# Fitting a nanobody to a helical face of acylphosphatase

Lysine and tyrosine pose a double problem for a binder, since each carries a polar tip on a largely nonpolar body. This site on the acylphosphatase of a Candidatus Woesearchaeota archaeon presented two of each on a helix, along with a leucine and a neighbouring loop and strand. All structures and binding outcomes described here were computed, and none was measured experimentally.

Target sequence: MITAQIIINGLVQGVSFRYYTKKTALSLGLTGFVKNLKDGSVEIVVRGNKDNINKLINWCKKGSEQAKVENVKIKEINLIEKFNLFEIRY

Starting nanobody: QVQLAESGGGLVQPGGSLRLSCSASGGTFSKFIMGWYRQAPGKQRELVASILPGPDEITNYADSVKGRFTISRDNVEKRVYLEMNNLKPEDTAVYYCNAEDPDGDYWGQGTQVTVSS

The predicted pose of the binder on its target:
Amino acid sequence: MITAQIIINGLVQGVSFRYYTKKTALSLGLTGFVKNLKDGSVEIVVRGNKDNINKLINWCKKGSEQAKVENVKIKEINLIEKFNLFEIRY
Amino acid sequence: QVQLAESGGGLVQPGGSLRLSCSASGGTFSKFIMGWYRQAPGKQRELVASILPGPDEITNYADSVKGRFTISRDNVEKRVYLEMNNLKPEDTAVYYCNAEDPDGDYWGQGTQVTVSS
């Protein structure tokens, strides 16, 4: 079980990115959240099996159909927060 | 315009069961991530169970309800259910049906579940 922070830059807001992130994360049994950041990027904080987190990261490199992903930054983090499921935060 | 309506709440003794129902109208039901949230007095609203749209309709549950609650969906009737078994006082809350699609999220009015002797 690991926790990762993923920052996605590009044309990634207003293109349903968070909906498809939630759908993908839930299909992989991952917990955490996805949110839009004020600078136009998308932040994901995700906890779960490392292989399944890697699958989510690979999806993020393409993103939703209308997204244009330019950069994906990943950082393994230590976080005390416990997540029930995977949610969109605002 | 998407509308969600919950039913099936009520007063039940500890150990009892309830079945919540949610009917959806409008929108494209086949794209809905359906969920049940609950909010107890003085607490934040929390996601309790979710069910993905097809083809696999994968379900997920909060740890506090695993093995006791079951979410299901009926795509023909456009309904979602929450079967709650072995209810505990800490399950007392207003339960909300939620739908999410690529364009936004939609909420029902809530239905009260009270577990008390």
């Amino acid at each position: 079980m690991i926790t990762a922070q993923i920052i996605i830059n590009g044309l990634v807001q207003g293109v349903s990115f968070r909906y498809y992130t939630k759908k993908t994360a839930l299909s992989l049994g991952l917990t955490g959240f996805v949110k839009n950041l004020k600078d136009g990027s998308v932040e994901i904080v995700v906890r779960g099996n490392k292989d399944n987190i890697n699958k989510l990261i690979n999806w993020c490199k393409k993103g939703s159909e209308q997204a244009k992903v330019e950069n994906v930054k990943i950082k393994e983090i230590n976080l005390i927060e416990k997540f029930n499921l995977f949610e969109i935060r605002y | 315009q998407v509308q969600l309506a919950e039913s099936g709440g009520g007063l039940v003794q500890p150990g009892g069961s309830l079945r919540l129902s949610c009917s959806a109208s409008g929108g494209t039901f086949s794209k809905f991530i359906m969920g049940w949230y609950r909010q107890a007095p003085g607490k934040q609203r929390e996601l309790v169970a979710s069910i993905l749209p097809g083809p696999d309709e994968i379900t997920n549950y909060a740890d506090s309800v695993k093995g006791r609650f079951t979410i299901s969906r009926d795509n023909v009737e456009k309904r979602v259910y929450l079967e709650m078994n072995n209810l505990k006082p800490e399950d007392t809350a207003v339960y909300y049906c939620n739908a999410e699609d690529p364009d936004g999220d939609y909420w029902g009015q809530g239905t009260q579940v009270t577990v008390s002797s």

Residues are numbered sequentially along each chain, not by an antibody scheme. The nanobody's three binding loops, CDR1 to CDR3, met the target helix from Tyr19 to Ser27, while its framework reached target Asn84, Leu85 and Glu87. Each candidate carried replacements in the nanobody and was compared with the parent sequence, the best design up to that point.

## Leu52→Met

Leu52 in CDR2, which lay against target Lys23, Leu26 and Ser27, became methionine. Predicted binding was far weaker. No reliable binding arrangement emerged, so it could only be inferred that the longer, unbranched chain suited the helix poorly.

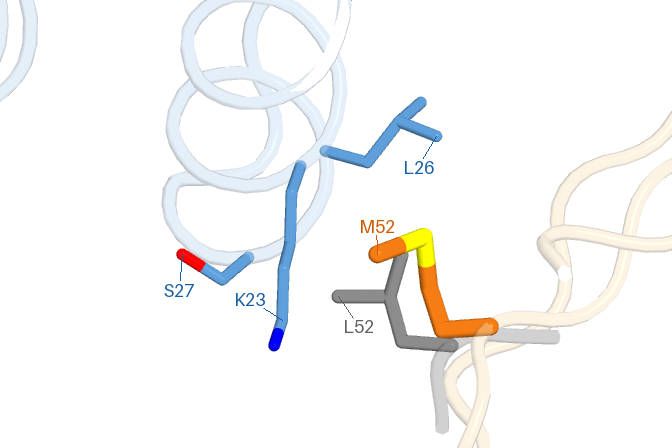
Leu52→Met, with the old side chain in gray, the new in orange, and target Lys23, Leu26 and Ser27 in blue. Each close-up shows one of several predicted models, with close polar atoms joined by dashes; the text counts only contacts that most of the models share.

## Ile33→Val and Pro53→Asn

Valine replaced CDR1's Ile33, which touched target Tyr19, Lys22 and Lys23, and asparagine replaced CDR2's Pro53, which also rested on Lys23. The candidate came out far behind in the prediction. Valine reached only Tyr19, while asparagine hydrogen-bonded to Lys23. Lost packing against the lysines may have outweighed that bond, though neither replacement was tested alone.

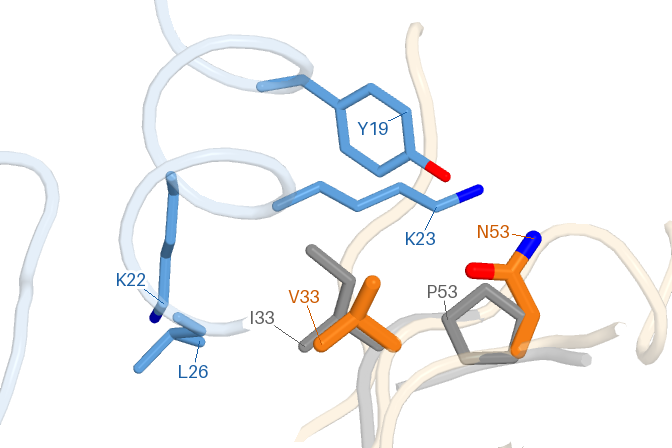
Ile33→Val and Pro53→Asn beside target Tyr19, Lys22, Lys23 and Leu26.

## Leu52→Phe and Glu100→Phe

Phenylalanine replaced both Leu52, on the target helix, and CDR3's Glu100, which lay along target Lys22 and formed a salt bridge with it. The pair was predicted to diminish binding greatly, and the nanobody's placement became uncertain. Added bulk, lost charge or both could have been responsible.

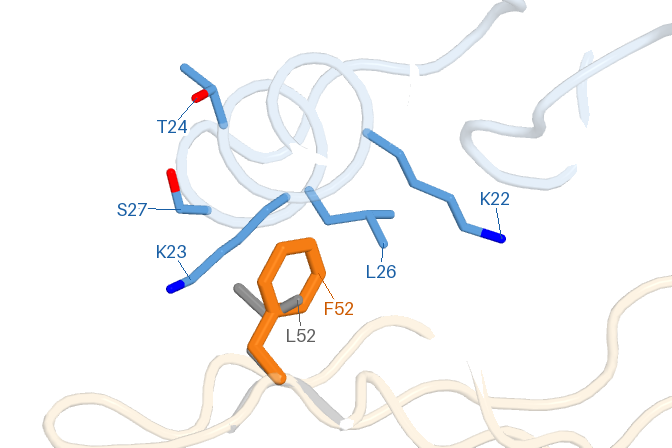
Leu52→Phe overlaid on the parent's pose, with target Lys23, Leu26 and Ser27.

## Leu52→Asp

Aspartate took the place of Leu52, next to target Lys23, Leu26 and Ser27. This candidate was far inferior by the score and gave no dependable complex. Despite the nearby lysine, stripping water from a carboxylate at a nonpolar contact was probably costly.

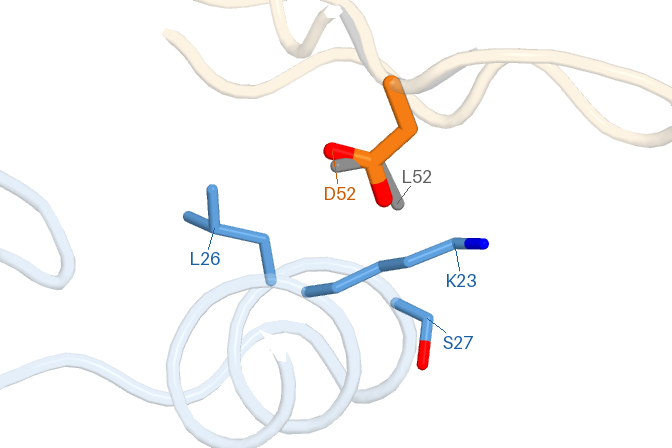
Leu52→Asp overlaid on the parent's pose, with target Lys23, Leu26 and Ser27.

## Ser50→Thr

Ser50 in CDR2, which only grazed target Leu26 and Leu85, became threonine. The candidate came out ahead in the prediction and became the parent sequence. Threonine settled against Leu26, suggesting that its extra methyl group supplied useful nonpolar contact without sacrificing the hydroxyl.

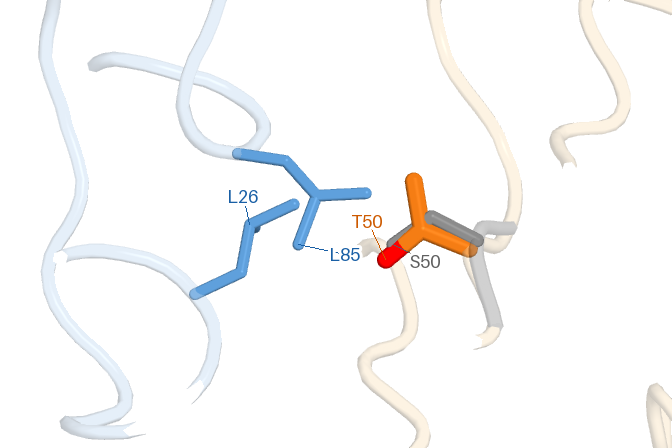
Ser50→Thr beside target Leu26 and Leu85.

## Pro102→Gly

Glycine replaced CDR3's Pro102, which lay against target Tyr19 and Tyr20 and made a backbone hydrogen bond to target Ser16. Predicted binding was weaker. That bond survived, but both tyrosine contacts vanished, as did a hydrogen bond from nanobody Asp105 to target Tyr90. Proline had likely provided both a surface for the aromatic rings and stiffness for the loop.

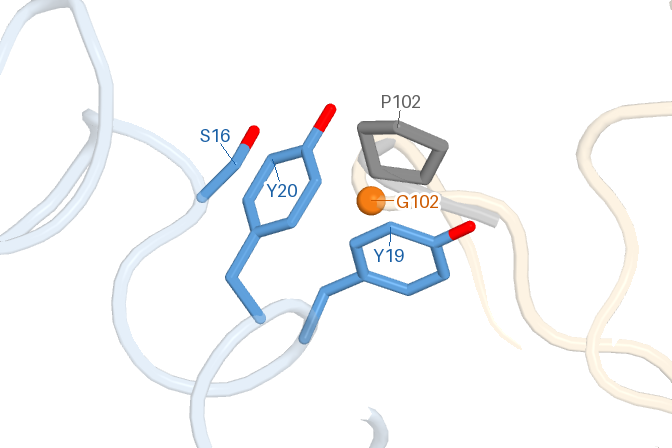
Pro102→Gly beside target Ser16, Tyr19 and Tyr20.

## Lys31→Leu and Thr50→Ser

Lys31 in CDR1, whose backbone hydrogen-bonded to target Tyr19, became leucine, and Thr50, on target Leu26, reverted to serine. The result was inferior by the score. Leucine preserved the backbone bond, whereas serine only skimmed Leu26. Undoing the earlier gain could have explained the decline, leaving leucine's own effect unknown.

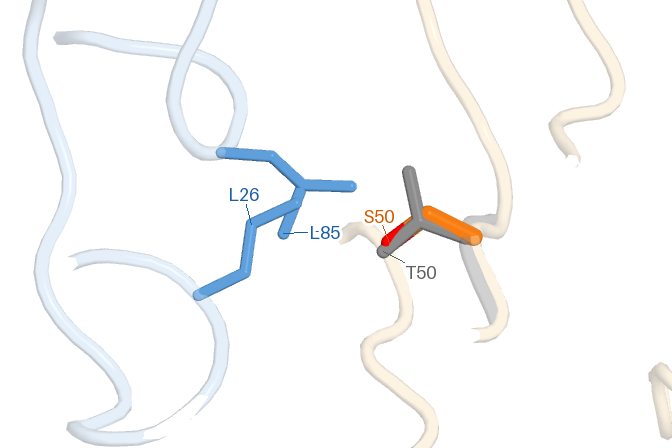
Thr50→Ser beside target Leu26 and Leu85.

## Thr50→Ser and Glu100→Asp

Thr50, against target Leu26, again became serine, while Glu100, the salt-bridge partner of target Lys22, was shortened to aspartate. This combination came out behind in the prediction. Aspartate kept the salt bridge, but both positions lost packing. The reversion was a plausible cause, although this comparison could not separate the two.

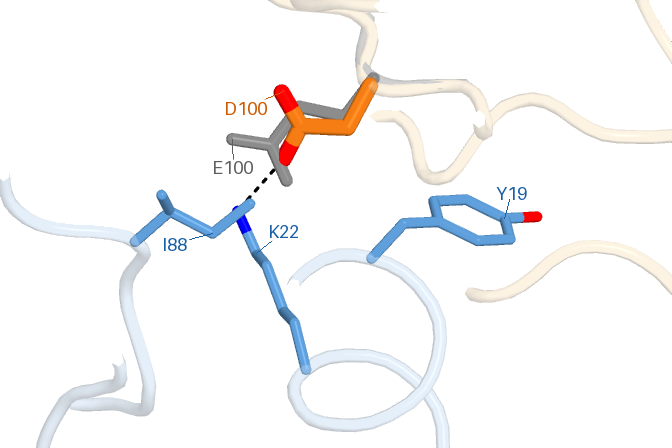
Glu100→Asp beside target Tyr19, Lys22 and Ile88.

## Pro102→Phe

Pro102, in contact with target Ser16, Tyr19 and Tyr20, became phenylalanine. Predicted binding was much weaker. The new ring touched all three, but the backbone bond to Ser16 disappeared, and nanobody Asp105 traded its hydrogen bond to target Tyr90 for simple contact. Aromatic surface apparently could not substitute for proline's geometry.

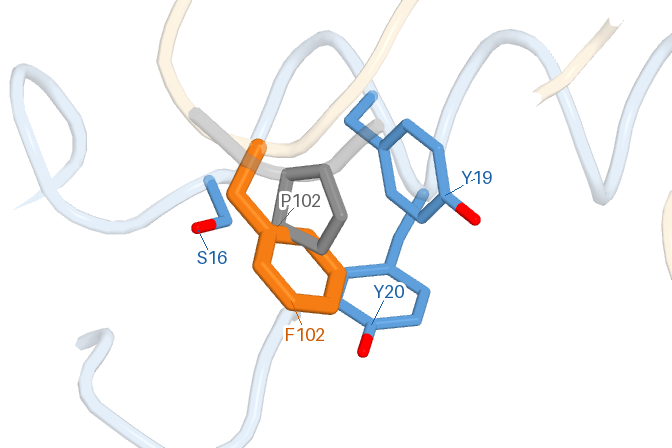
Pro102→Phe beside target Ser16, Tyr19 and Tyr20.

## Glu100→Asp

Glu100, which lay along target Lys22 and paired with its charge, became aspartate, this time with Thr50 retained. The replacement was predicted to boost binding and was carried forward. The salt bridge persisted without the packing, perhaps favorably because a shorter side chain has less freedom to lose on binding. This also pointed to Thr50→Ser as the liability in the earlier pair.

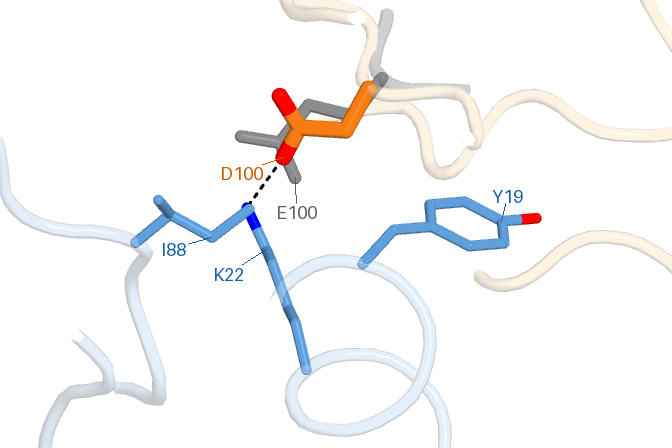
Glu100→Asp with target Tyr19, Lys22 and Ile88.

## Leu52→Val and Asn98→Asp

Valine replaced Leu52, which spanned target Lys23, Leu26 and Ser27, and aspartate replaced CDR3's Asn98, which brushed target Lys22. Predicted binding was essentially unchanged, and the parent sequence stayed. Valine touched only Leu26, and aspartate remained marginal to Lys22. Nanobody Glu46 lost its hydrogen bond to target Asn84, and nanobody Asn60 its packing against Leu26. The contacts did not explain why these losses were tolerated.

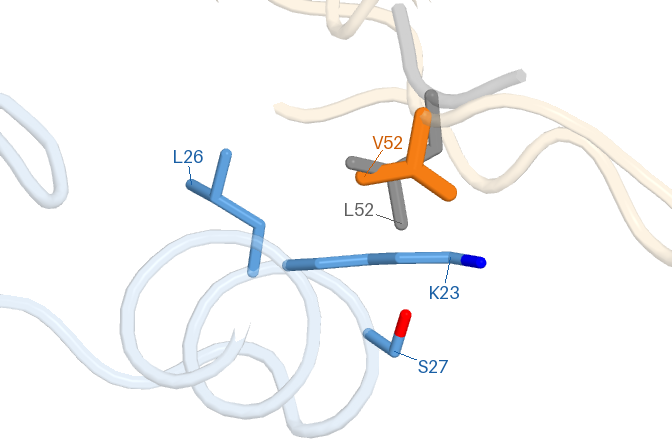
Leu52→Val beside target Lys23, Leu26 and Ser27.

## Ile33→Trp

Ile33, seated among target Tyr19, Lys22 and Lys23, became tryptophan. The candidate fell far behind in the prediction and could not be placed reliably. The indole was probably too large for that seat.

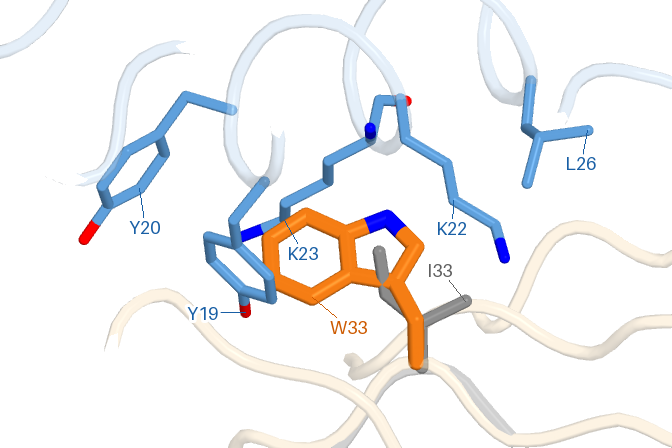
Ile33→Trp overlaid on the parent's pose, with target Tyr19, Lys22 and Lys23.

## Pro102→Ser

Serine replaced Pro102, which in this parent touched target Tyr19 and bonded through its backbone to target Ser16. The candidate was markedly inferior by the score. Both contacts remained and so offered no explanation, but the loop may have needed proline's conformational restraint.

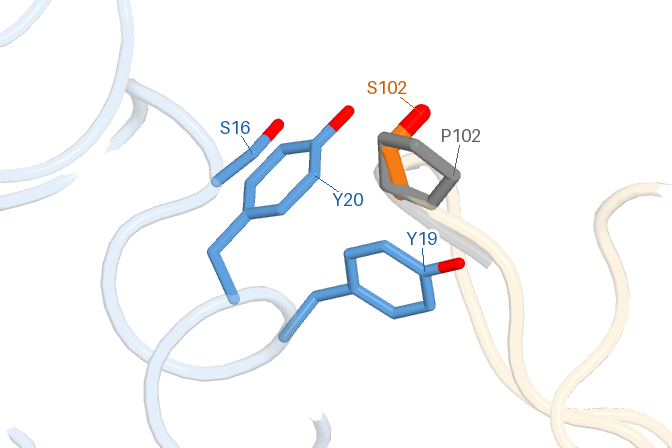
Pro102→Ser beside target Ser16, Tyr19 and Tyr20.

## Ile58→Thr

Ile58 in CDR2, resting on target Ser27, became threonine. The candidate finished about level in the prediction and was not adopted. Threonine made only glancing contact with target Leu26 and Ser27, suggesting that isoleucine's packing had contributed little.

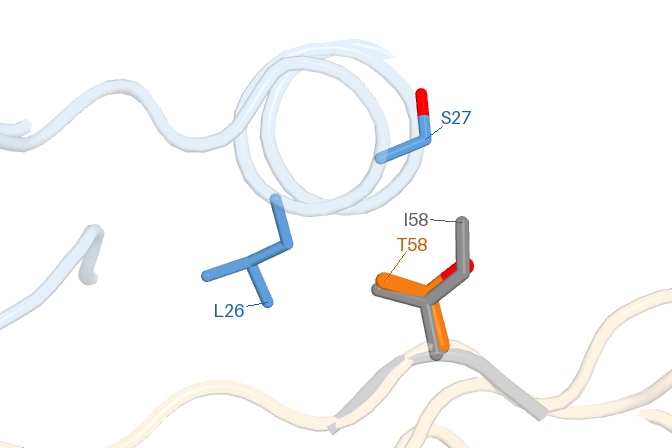
Ile58→Thr beside target Leu26 and Ser27.

## Pro53→Asp

Pro53, by now only lightly touching target Tyr19 and Lys23, became aspartate. This was predicted to diminish binding sharply. Aspartate formed a salt bridge with Lys23 and nanobody Asp100 gained contact with Tyr19, but nanobody Leu52 lost its packing against Lys23. The new ion pair probably could not repay that loss or the removal of proline's rigidity.

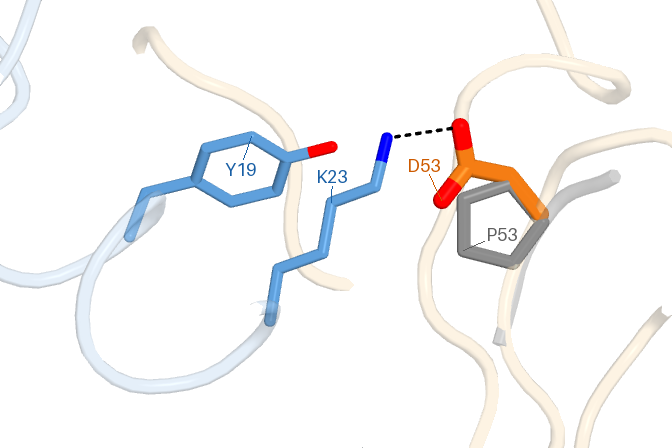
Pro53→Asp beside target Tyr19 and Lys23.

## Ile33→Phe

Phenylalanine replaced Ile33 at its contact with target Tyr19, Lys22 and Lys23. Predicted binding was far weaker, with no trustworthy arrangement of the two proteins. Hydrophobicity alone seemed insufficient when a flat ring stood in for a compact, branched chain.

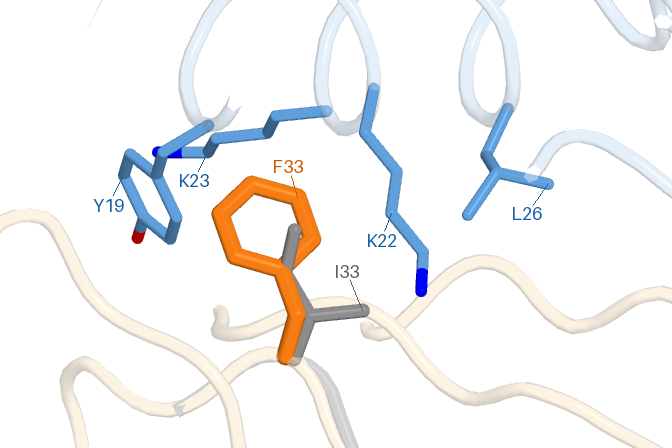
Ile33→Phe overlaid on the parent's pose, with target Tyr19, Lys22, Lys23 and Leu26.

## Asn98→His and Asp103→Tyr

In CDR3, histidine replaced Asn98, at the fringe of target Lys22, and tyrosine replaced Asp103, which had no persistent target contact. The candidate was superior by the score and became the parent sequence. Histidine still only brushed Lys22, and tyrosine found no lasting partner. Nanobody Asp100 gained packing against Lys22, while nanobody Asp105 lost its hydrogen bond to target Tyr90. An indirect adjustment of the loop was plausible, but neither replacement could be credited alone.

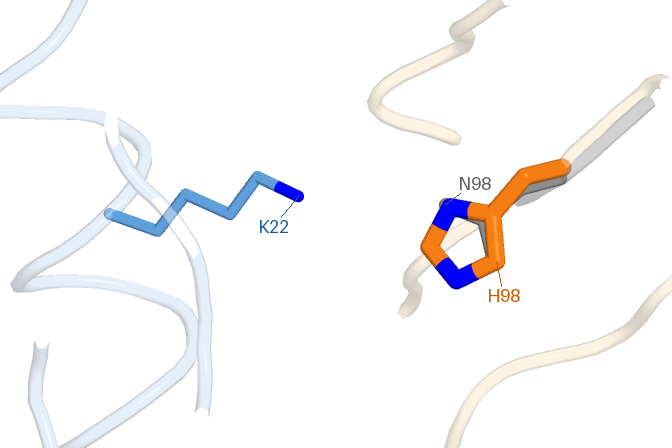
Asn98→His beside target Lys22.

## Ile33→Trp

In the new parent sequence, tryptophan again replaced Ile33, which still touched target Tyr19, Lys22 and Lys23. It came out far behind in the prediction, without a well-defined complex. The altered CDR3 had apparently made no room for it.

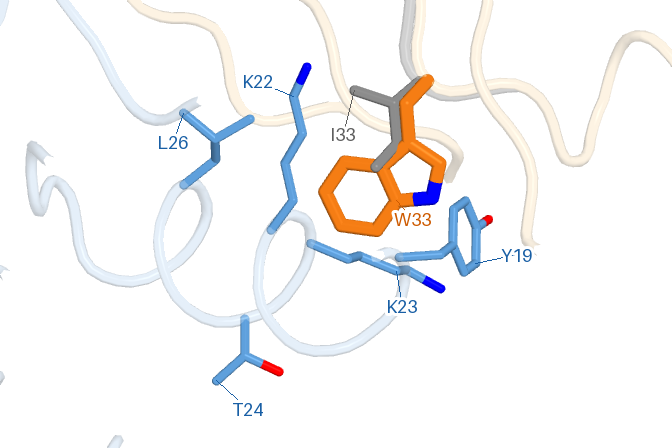
Ile33→Trp superimposed on the parent's pose, with target Tyr19, Lys22 and Lys23.

## Ile33→Tyr

Ile33, against the same three target residues, became tyrosine. Predicted binding was much weaker, and the nanobody's position was again uncertain. A hydroxyl seemingly did nothing to offset the ring's bulk.

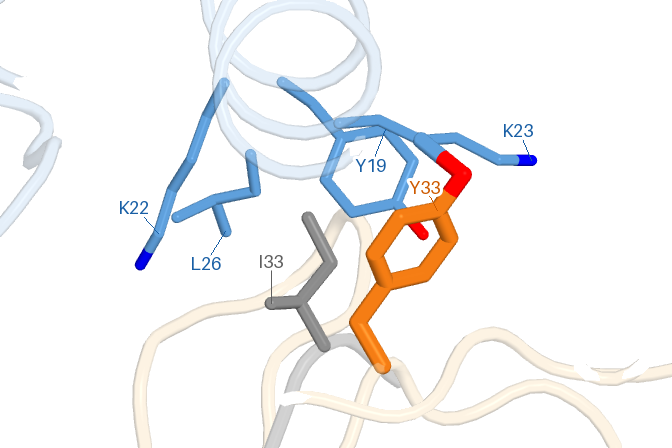
Ile33→Tyr overlaid on the parent's pose, with target Tyr19, Lys22, Lys23 and Leu26.

## The design with Ser50→Thr, Asn98→His, Glu100→Asp and Asp103→Tyr

The best design carried these four replacements, and its predicted binding was far stronger than that of the starting nanobody.

Final sequence: QVQLAESGGGLVQPGGSLRLSCSASGGTFSKFIMGWYRQAPGKQRELVATILPGPDEITNYADSVKGRFTISRDNVEKRVYLEMNNLKPEDTAVYYCHADDPYGDYWGQGTQVTVSS

Its interface was modelled with confidence, and the framework contributed alongside the loops. Nanobody Tyr37 and Glu46 hydrogen-bonded to target Glu87 and Asn84, respectively. Nanobody Leu47 lay against target Leu85 and Glu87, and nanobody Asn60 bonded to the backbone of target Leu26.

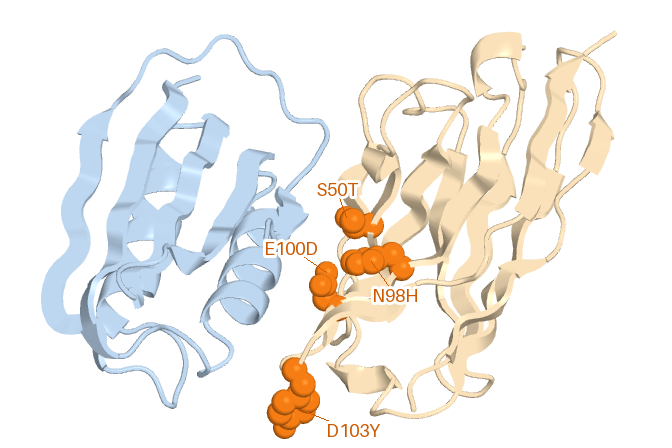
The final complex, with the target in pale blue, the nanobody in pale orange and the side chains that differ from the start as orange spheres.

## What the predictions favored

The predictions favored compact, branched side chains against the target helix: isoleucine at nanobody position 33 for Tyr19, Lys22 and Lys23, threonine at 50 for Leu26, and leucine at 52 for Lys23, Leu26 and Ser27. Valine at 52 was tolerated in the company of Asn98→Asp, and position 58 accepted threonine.

In CDR3, they preferred aspartate to glutamate at 100 for the salt bridge to target Lys22, and proline to every alternative tried at 102, beside target Ser16 and Tyr19. Nanobody His98 and Tyr103 were favored as a pair, for uncertain reasons.

The nanobody changes to avoid were aromatic rings at 33, methionine or aspartate at 52, phenylalanine at 52 and 100 together, and removal of Pro53 or Pro102. Both candidates that gained a polar bond to target Lys23 gave up a proline and some packing, and both had far weaker predicted binding. Close fit and loop shape appeared to matter more here than an added hydrogen bond or ion pair.